User: What surface does this minibinder cover on its target, the Antirepressor protein C-terminal domain-containing protein?

Target: MNRTLDQAAAVLNIGPRKLRARMRELGLLNHAGELISTERGRGRLFVDTRSRWNPAIKSYTHYGVVMATEAGIAWLAEQLSITVTKKDAAA

Starting binder: SNIPYRLEYINEFLEARAEVDDAELDQIYIELEEIRGMIAAGDFSPEIRRRARRLIRRFMRWLRRNA

Advisor: It covers a basic helical patch, including target Pro16, Arg17, Lys18, Arg20, Arg22 and Arg24, and strands bearing target Arg52, Asn54, Thr61 and Tyr63. All structures and binding effects here are computed rather than measured, reflecting how a model judges the predicted interface. Each design builds on the reference, the best so far, and its mutations carry forward only if it does better.

User: What does Glu15Gln/Met38Gln do to the starting binder?

Advisor: Predicted affinity is about unchanged, so the reference stays. Gln15 gives up a salt bridge to target Arg24, and Gln38 only grazes target Arg52, where methionine rests. A new salt bridge between binder Asp21 and target Lys18 may offset the losses.

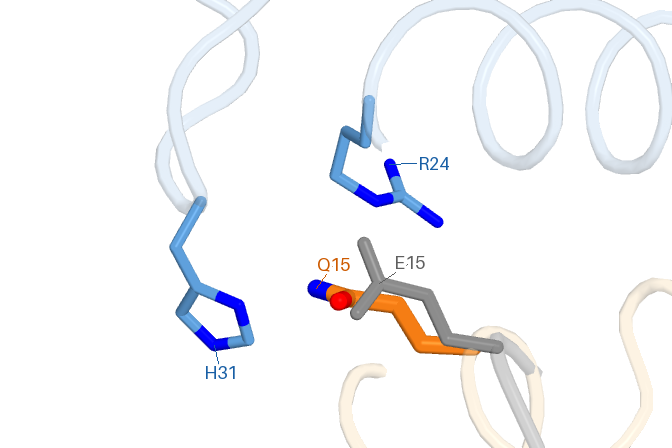
Glu15Gln beside target Arg24 and His31, with the old side chain gray, the new one orange and target residues blue. Each close-up shows one of several predicted models, with close polar atoms joined by dashes; the text follows the consensus of the predictions, so the two can differ.

User: What about Leu25Glu/Arg51Asp?

Advisor: This is predicted to impair binding severely. In the reference, binder Leu25 lies against target Arg17, and binder Arg51 sits near the like-charged target Arg52. Acids look suitable for both, but the model cannot place this design reliably, so no new contacts explain the result.

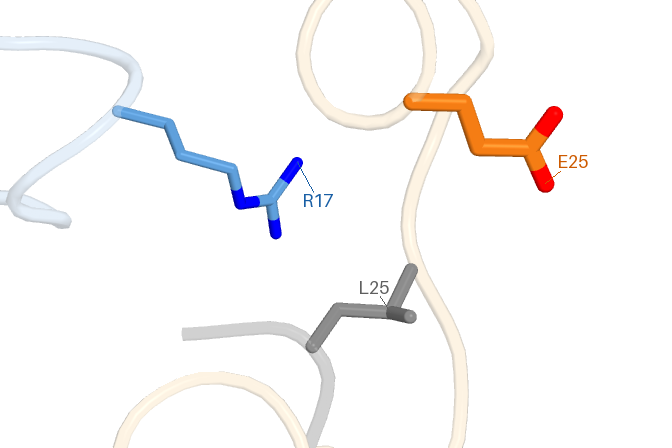
Leu25Glu near target Arg17, with the variant overlaid on the reference pose.

User: And Ser45Asp/Pro46Ala?

Advisor: Predicted affinity rises sharply, making this the reference. In the binder's loop, Ser45 only brushes target Asn54, whereas Asp45 forms a salt bridge with target Arg52. Ala46, in helix 3, loses proline's contact with target Ala56, but binder Glu47 and Ile48 now engage that arginine too, and binder Asp21 pairs with target Lys18. Surrounding Arg52 with acids and nonpolar surface probably helps, though neither mutation is tested alone.

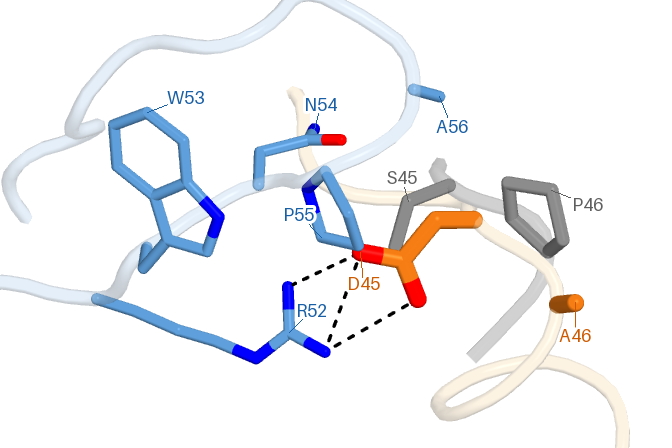
Ser45Asp/Pro46Ala beside target Arg52, Asn54 and Ala56.

User: How does Tyr29Ala/Ile30Tyr fare?

Advisor: It is expected to be a weaker binder. On binder helix 2, Tyr29 spans target Pro16, Arg17 and Arg20, while alanine reaches only Arg17. Tyr30 keeps isoleucine's contact with target Asp6 but not Pro16. Uncovering that nonpolar proline may be the cost.

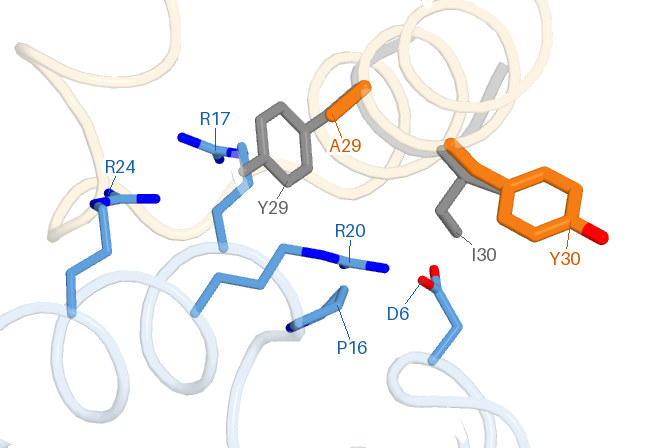
Tyr29Ala/Ile30Tyr with target Asp6, Pro16, Arg17 and Arg20.

User: What happens with Asp43Glu/Ile48Glu?

Advisor: The calculation strongly disfavors it. The binder's loop residue Asp43 pairs with target Arg52 and hydrogen-bonds to target Asn54 and Thr61, while binder Ile48 leans on the same arginine. A longer acid may fit that network poorly, but the new pose is too uncertain to tell.

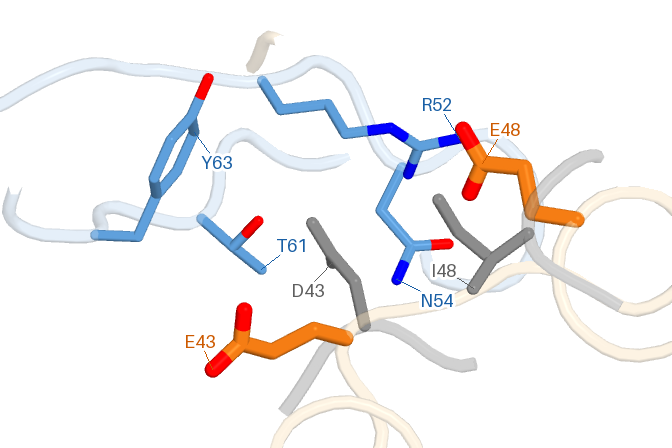
Asp43Glu/Ile48Glu overlaid on the reference pose, near target Arg52, Asn54 and Thr61.

User: And Val20Ser/Phe44Ser/Glu47Val?

Advisor: Predicted affinity falls steeply. Ser20 retains the loop's backbone hydrogen bond to target Arg17 and adds its own, and binder position 44 makes no lasting contact either way. Val47 loses the salt bridge to target Arg52, and binder Glu15 loses its bridge to target Arg24. Those losses plausibly outweigh the gain.

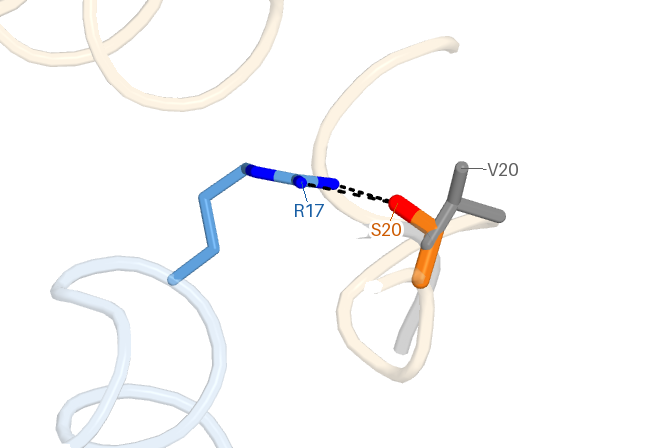
Val20Ser beside target Arg17.

User: What about Glu19Trp/Tyr29Phe?

Advisor: It is expected to reduce affinity greatly. Trp19 exchanges the loop's salt bridge with target Arg22 for packing against target Lys18 and Ala21. Phe29 keeps tyrosine's neighbors, while binder Leu14 loses its backbone hydrogen bond to target Arg17. The missing charge, the missing hydroxyl or both could matter.

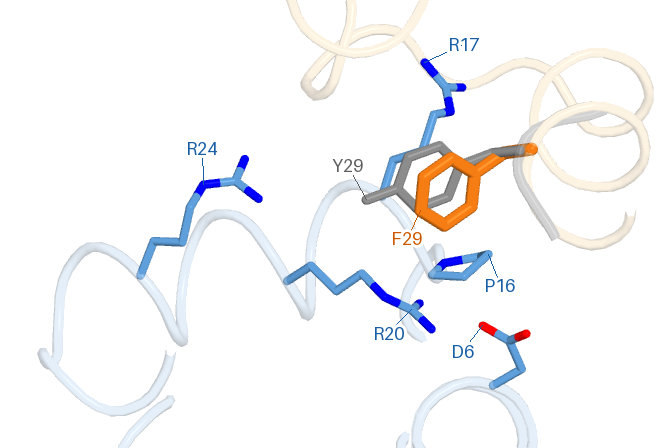
Tyr29Phe among target Pro16, Arg17 and Arg20.

User: How does Asp26Val/Asp43Gln compare?

Advisor: A far weaker binder is expected. In the reference, Asp26 on helix 2 pairs with target Arg17, and Asp43 with target Arg52. Both replacements are neutral, which may loosen both patches, although no dependable arrangement emerges to show it.

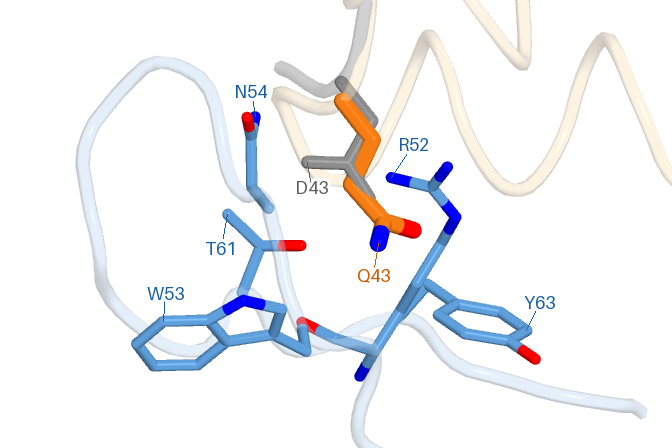
Asp43Gln superimposed on the reference pose, near target Arg52, Asn54 and Thr61.

User: And Ala18Val/Val20Asp?

Advisor: This pair is predicted to impair binding. In the loop after binder helix 1, Val18 keeps alanine's contact with target Arg17 and also reaches target Lys18. Asp20 preserves the backbone hydrogen bond to that arginine. The contacts do not explain the decline.

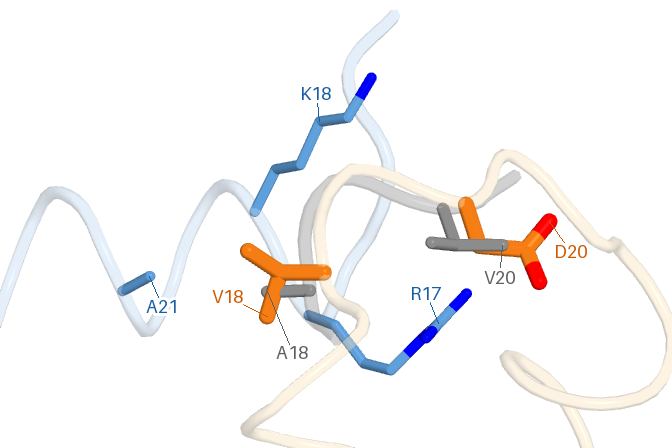
Ala18Val/Val20Asp with target Arg17, Lys18 and Ala21.

User: What does Arg17Asn/Ala18Val/Tyr29Ala do?

Advisor: Predicted affinity drops a long way. The binder's own residue 17 still bonds through the backbone to target Arg17, and Val18 again adds target Lys18. Ala29 abandons target Pro16 and Arg20, and binder Glu19 parts from target Arg22. Losing the aromatic ring may again contribute.

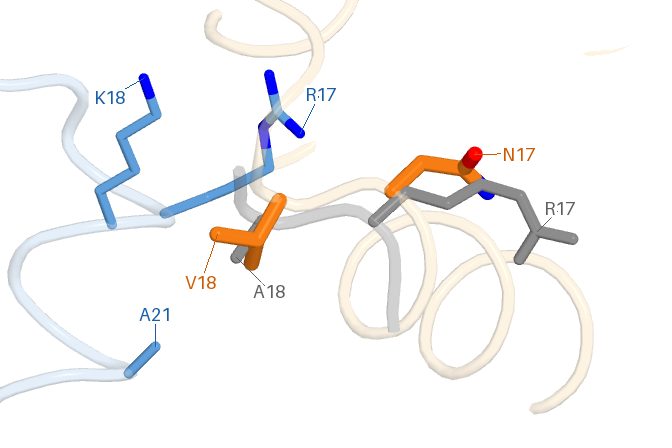
Arg17Asn/Ala18Val beside target Arg17, Lys18 and Ala21.

User: What about Glu19Asp/Asp21Glu/Tyr29Phe?

Advisor: It is heavily disfavored by the calculation. The shorter Asp19 loses the salt bridge to target Arg22, and the longer Glu21 loses that to target Lys18. Phe29 packs as tyrosine does. With charge unchanged, the reach of each acid seems important, though the absent hydroxyl could also count.

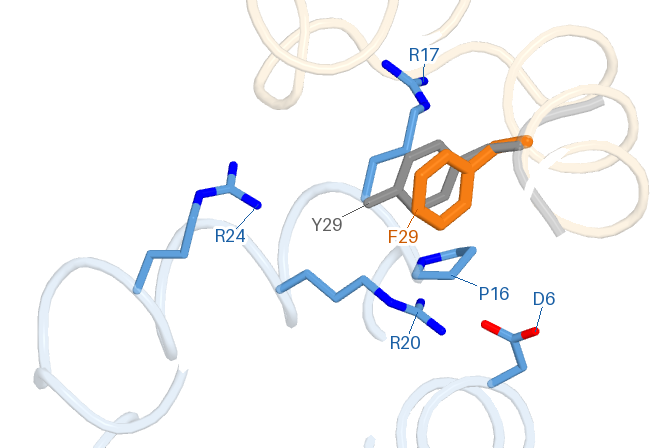
Tyr29Phe facing target Pro16, Arg17 and Arg20.

User: And Glu15Met/Met38Ala/Trp62Tyr?

Advisor: These are predicted to impair binding greatly. They remove the helix 1 acid paired with target Arg24 and the methionine lying against target Arg52 and Tyr63. Binder Trp62 has no stable target contact, so any effect there may be indirect. The new complex is too uncertain to assign a cause.

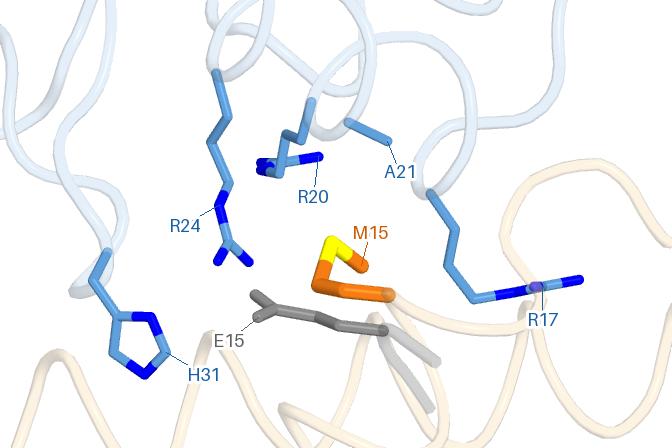
Glu15Met near target Arg20, Arg24 and His31.

User: How does Asn11Tyr/Met38Ile/Ala41Gly fare?

Advisor: It is expected to enhance affinity and becomes the reference. On binder helix 1, Asn11 has no steady partner, whereas Tyr11 hydrogen-bonds to the backbone of target His31 and rests on target Ala32. Ile38 keeps methionine's contacts with target Arg52 and Tyr63, and Gly41 lets go of that tyrosine. Binder Glu12 and Arg36 gain hydrogen bonds to target His31 and Ala32, respectively. Engaging this target loop is a plausible reason, but no single mutation can be credited.

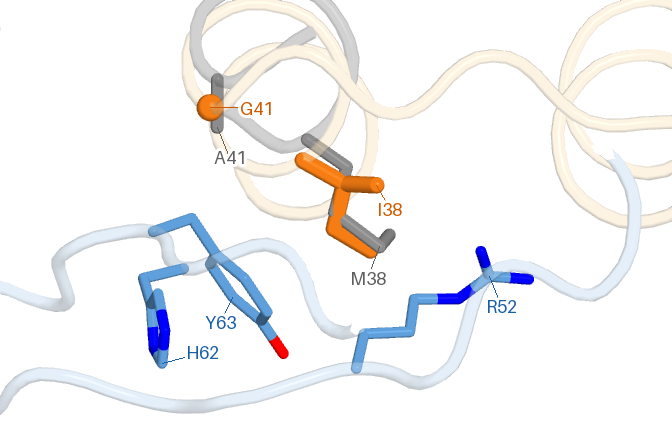
Met38Ile/Ala41Gly beside target Arg52, His62 and Tyr63.

User: What happens with Glu19Trp/Asp26Tyr?

Advisor: Predicted affinity plunges. Bulky aromatics replace the acids paired with target Arg22 and Arg17. They probably suit this basic patch poorly, though the model settles on no trustworthy pose.

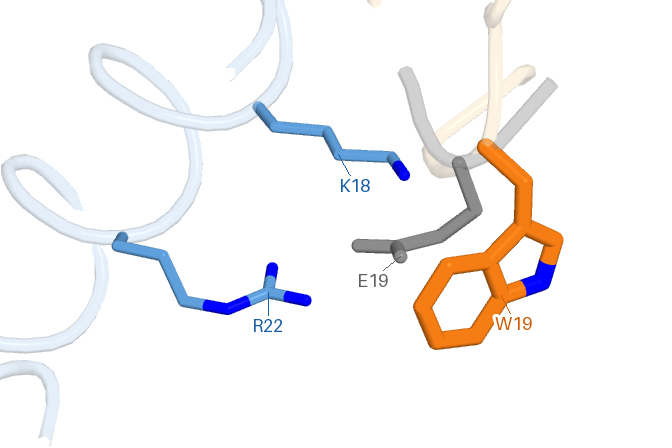
Glu19Trp overlaid on the reference pose, near target Lys18 and Arg22.

User: And Glu34Arg/Asp43Glu?

Advisor: This is expected to reduce affinity. On binder helix 2, Glu34 only skims target Tyr63, and Arg34 finds no partner. Glu43 still touches target Asn54 and Thr61, but loses aspartate's salt bridge to target Arg52 and hydrogen bond to Thr61. The extra carbon may misplace the charge.

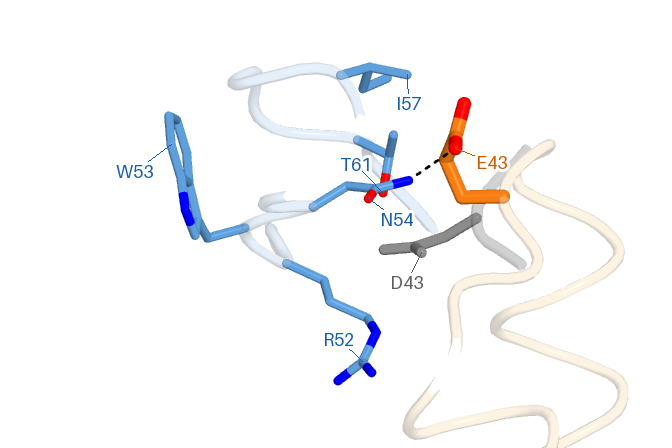
Asp43Glu with target Arg52, Asn54 and Thr61.

User: What about Val20Asp/Asp43Trp/Ile48Glu?

Advisor: It is expected to be a much weaker binder. Asp20 keeps the backbone bond to target Arg17, and Glu48 trades packing for a salt bridge with target Arg52. Trp43 lies over target Arg52, Asn54 and Pro55 with a backbone hydrogen bond to the arginine, but aspartate's polar network is gone. Hydrogen bonds to target His31 and Ala32 also vanish, suggesting that the binder shifts.

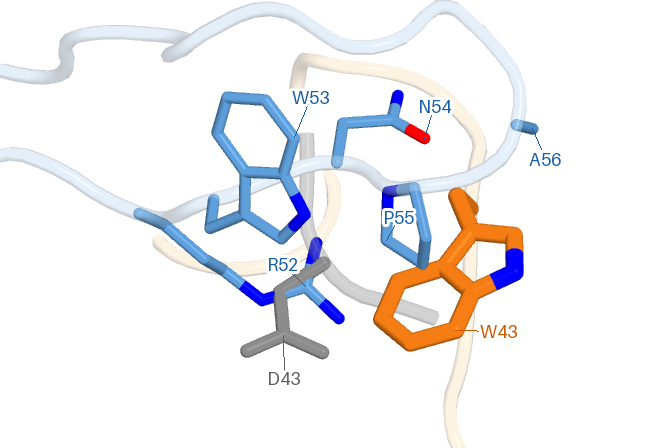
Asp43Trp near target Arg52, Asn54 and Pro55, with the old binder overlaid on the new pose.

User: Which design comes out best overall?

Advisor: The one carrying Asn11Tyr/Met38Ile/Ala41Gly/Ser45Asp/Pro46Ala. It is predicted to bind far better than the start, and its interface is modelled with confidence.

Final binder: SNIPYRLEYIYEFLEARAEVDDAELDQIYIELEEIRGIIAGGDFDAEIRRRARRLIRRFMRWLRRNA

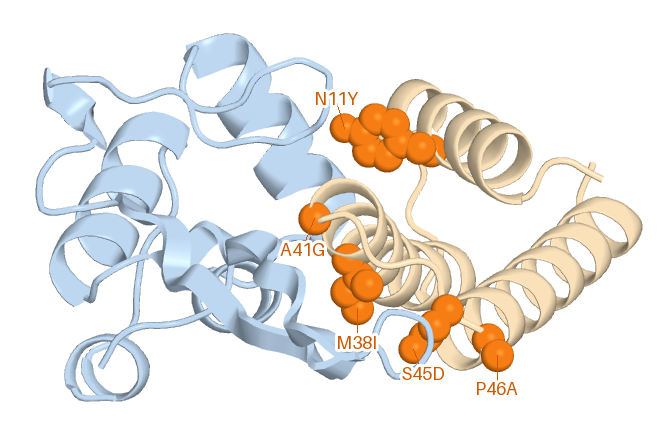
The whole final complex, with the target pale blue, the binder pale orange and side chains that differ from the start as orange spheres.

User: What does this target want from a binder?

Advisor: The predictions favor well-placed acids supported by packing, although mutations come in groups, so individual roles are inferred. At the helical patch, binder Glu15, Glu19, Asp21, Asp26 and Glu33 pair with target Arg24, Arg22, Lys18, Arg17 and Arg20, respectively, though glutamine appears tolerated at binder position 15. Binder Leu25, Tyr29 and Ile30 supply nonpolar and aromatic surface, while backbone hydrogen bonds hold target Arg17.

At the strands, the calculation favors a short aspartate at binder position 43, acids at 45 and 47, and hydrophobic side chains at 38 and 48, all around target Arg52. Binder Tyr11 extends the interface to target His31 and Ala32.

The predictions argue against designs that resize or neutralize binder Glu19 or Asp43, replace Asp26 with a nonpolar or aromatic residue, or strip Tyr29 of its ring or hydroxyl. Extra negative charge is not enough either: every design adding an acid at binder position 20, 25, 48 or 51 is disfavored by the calculation.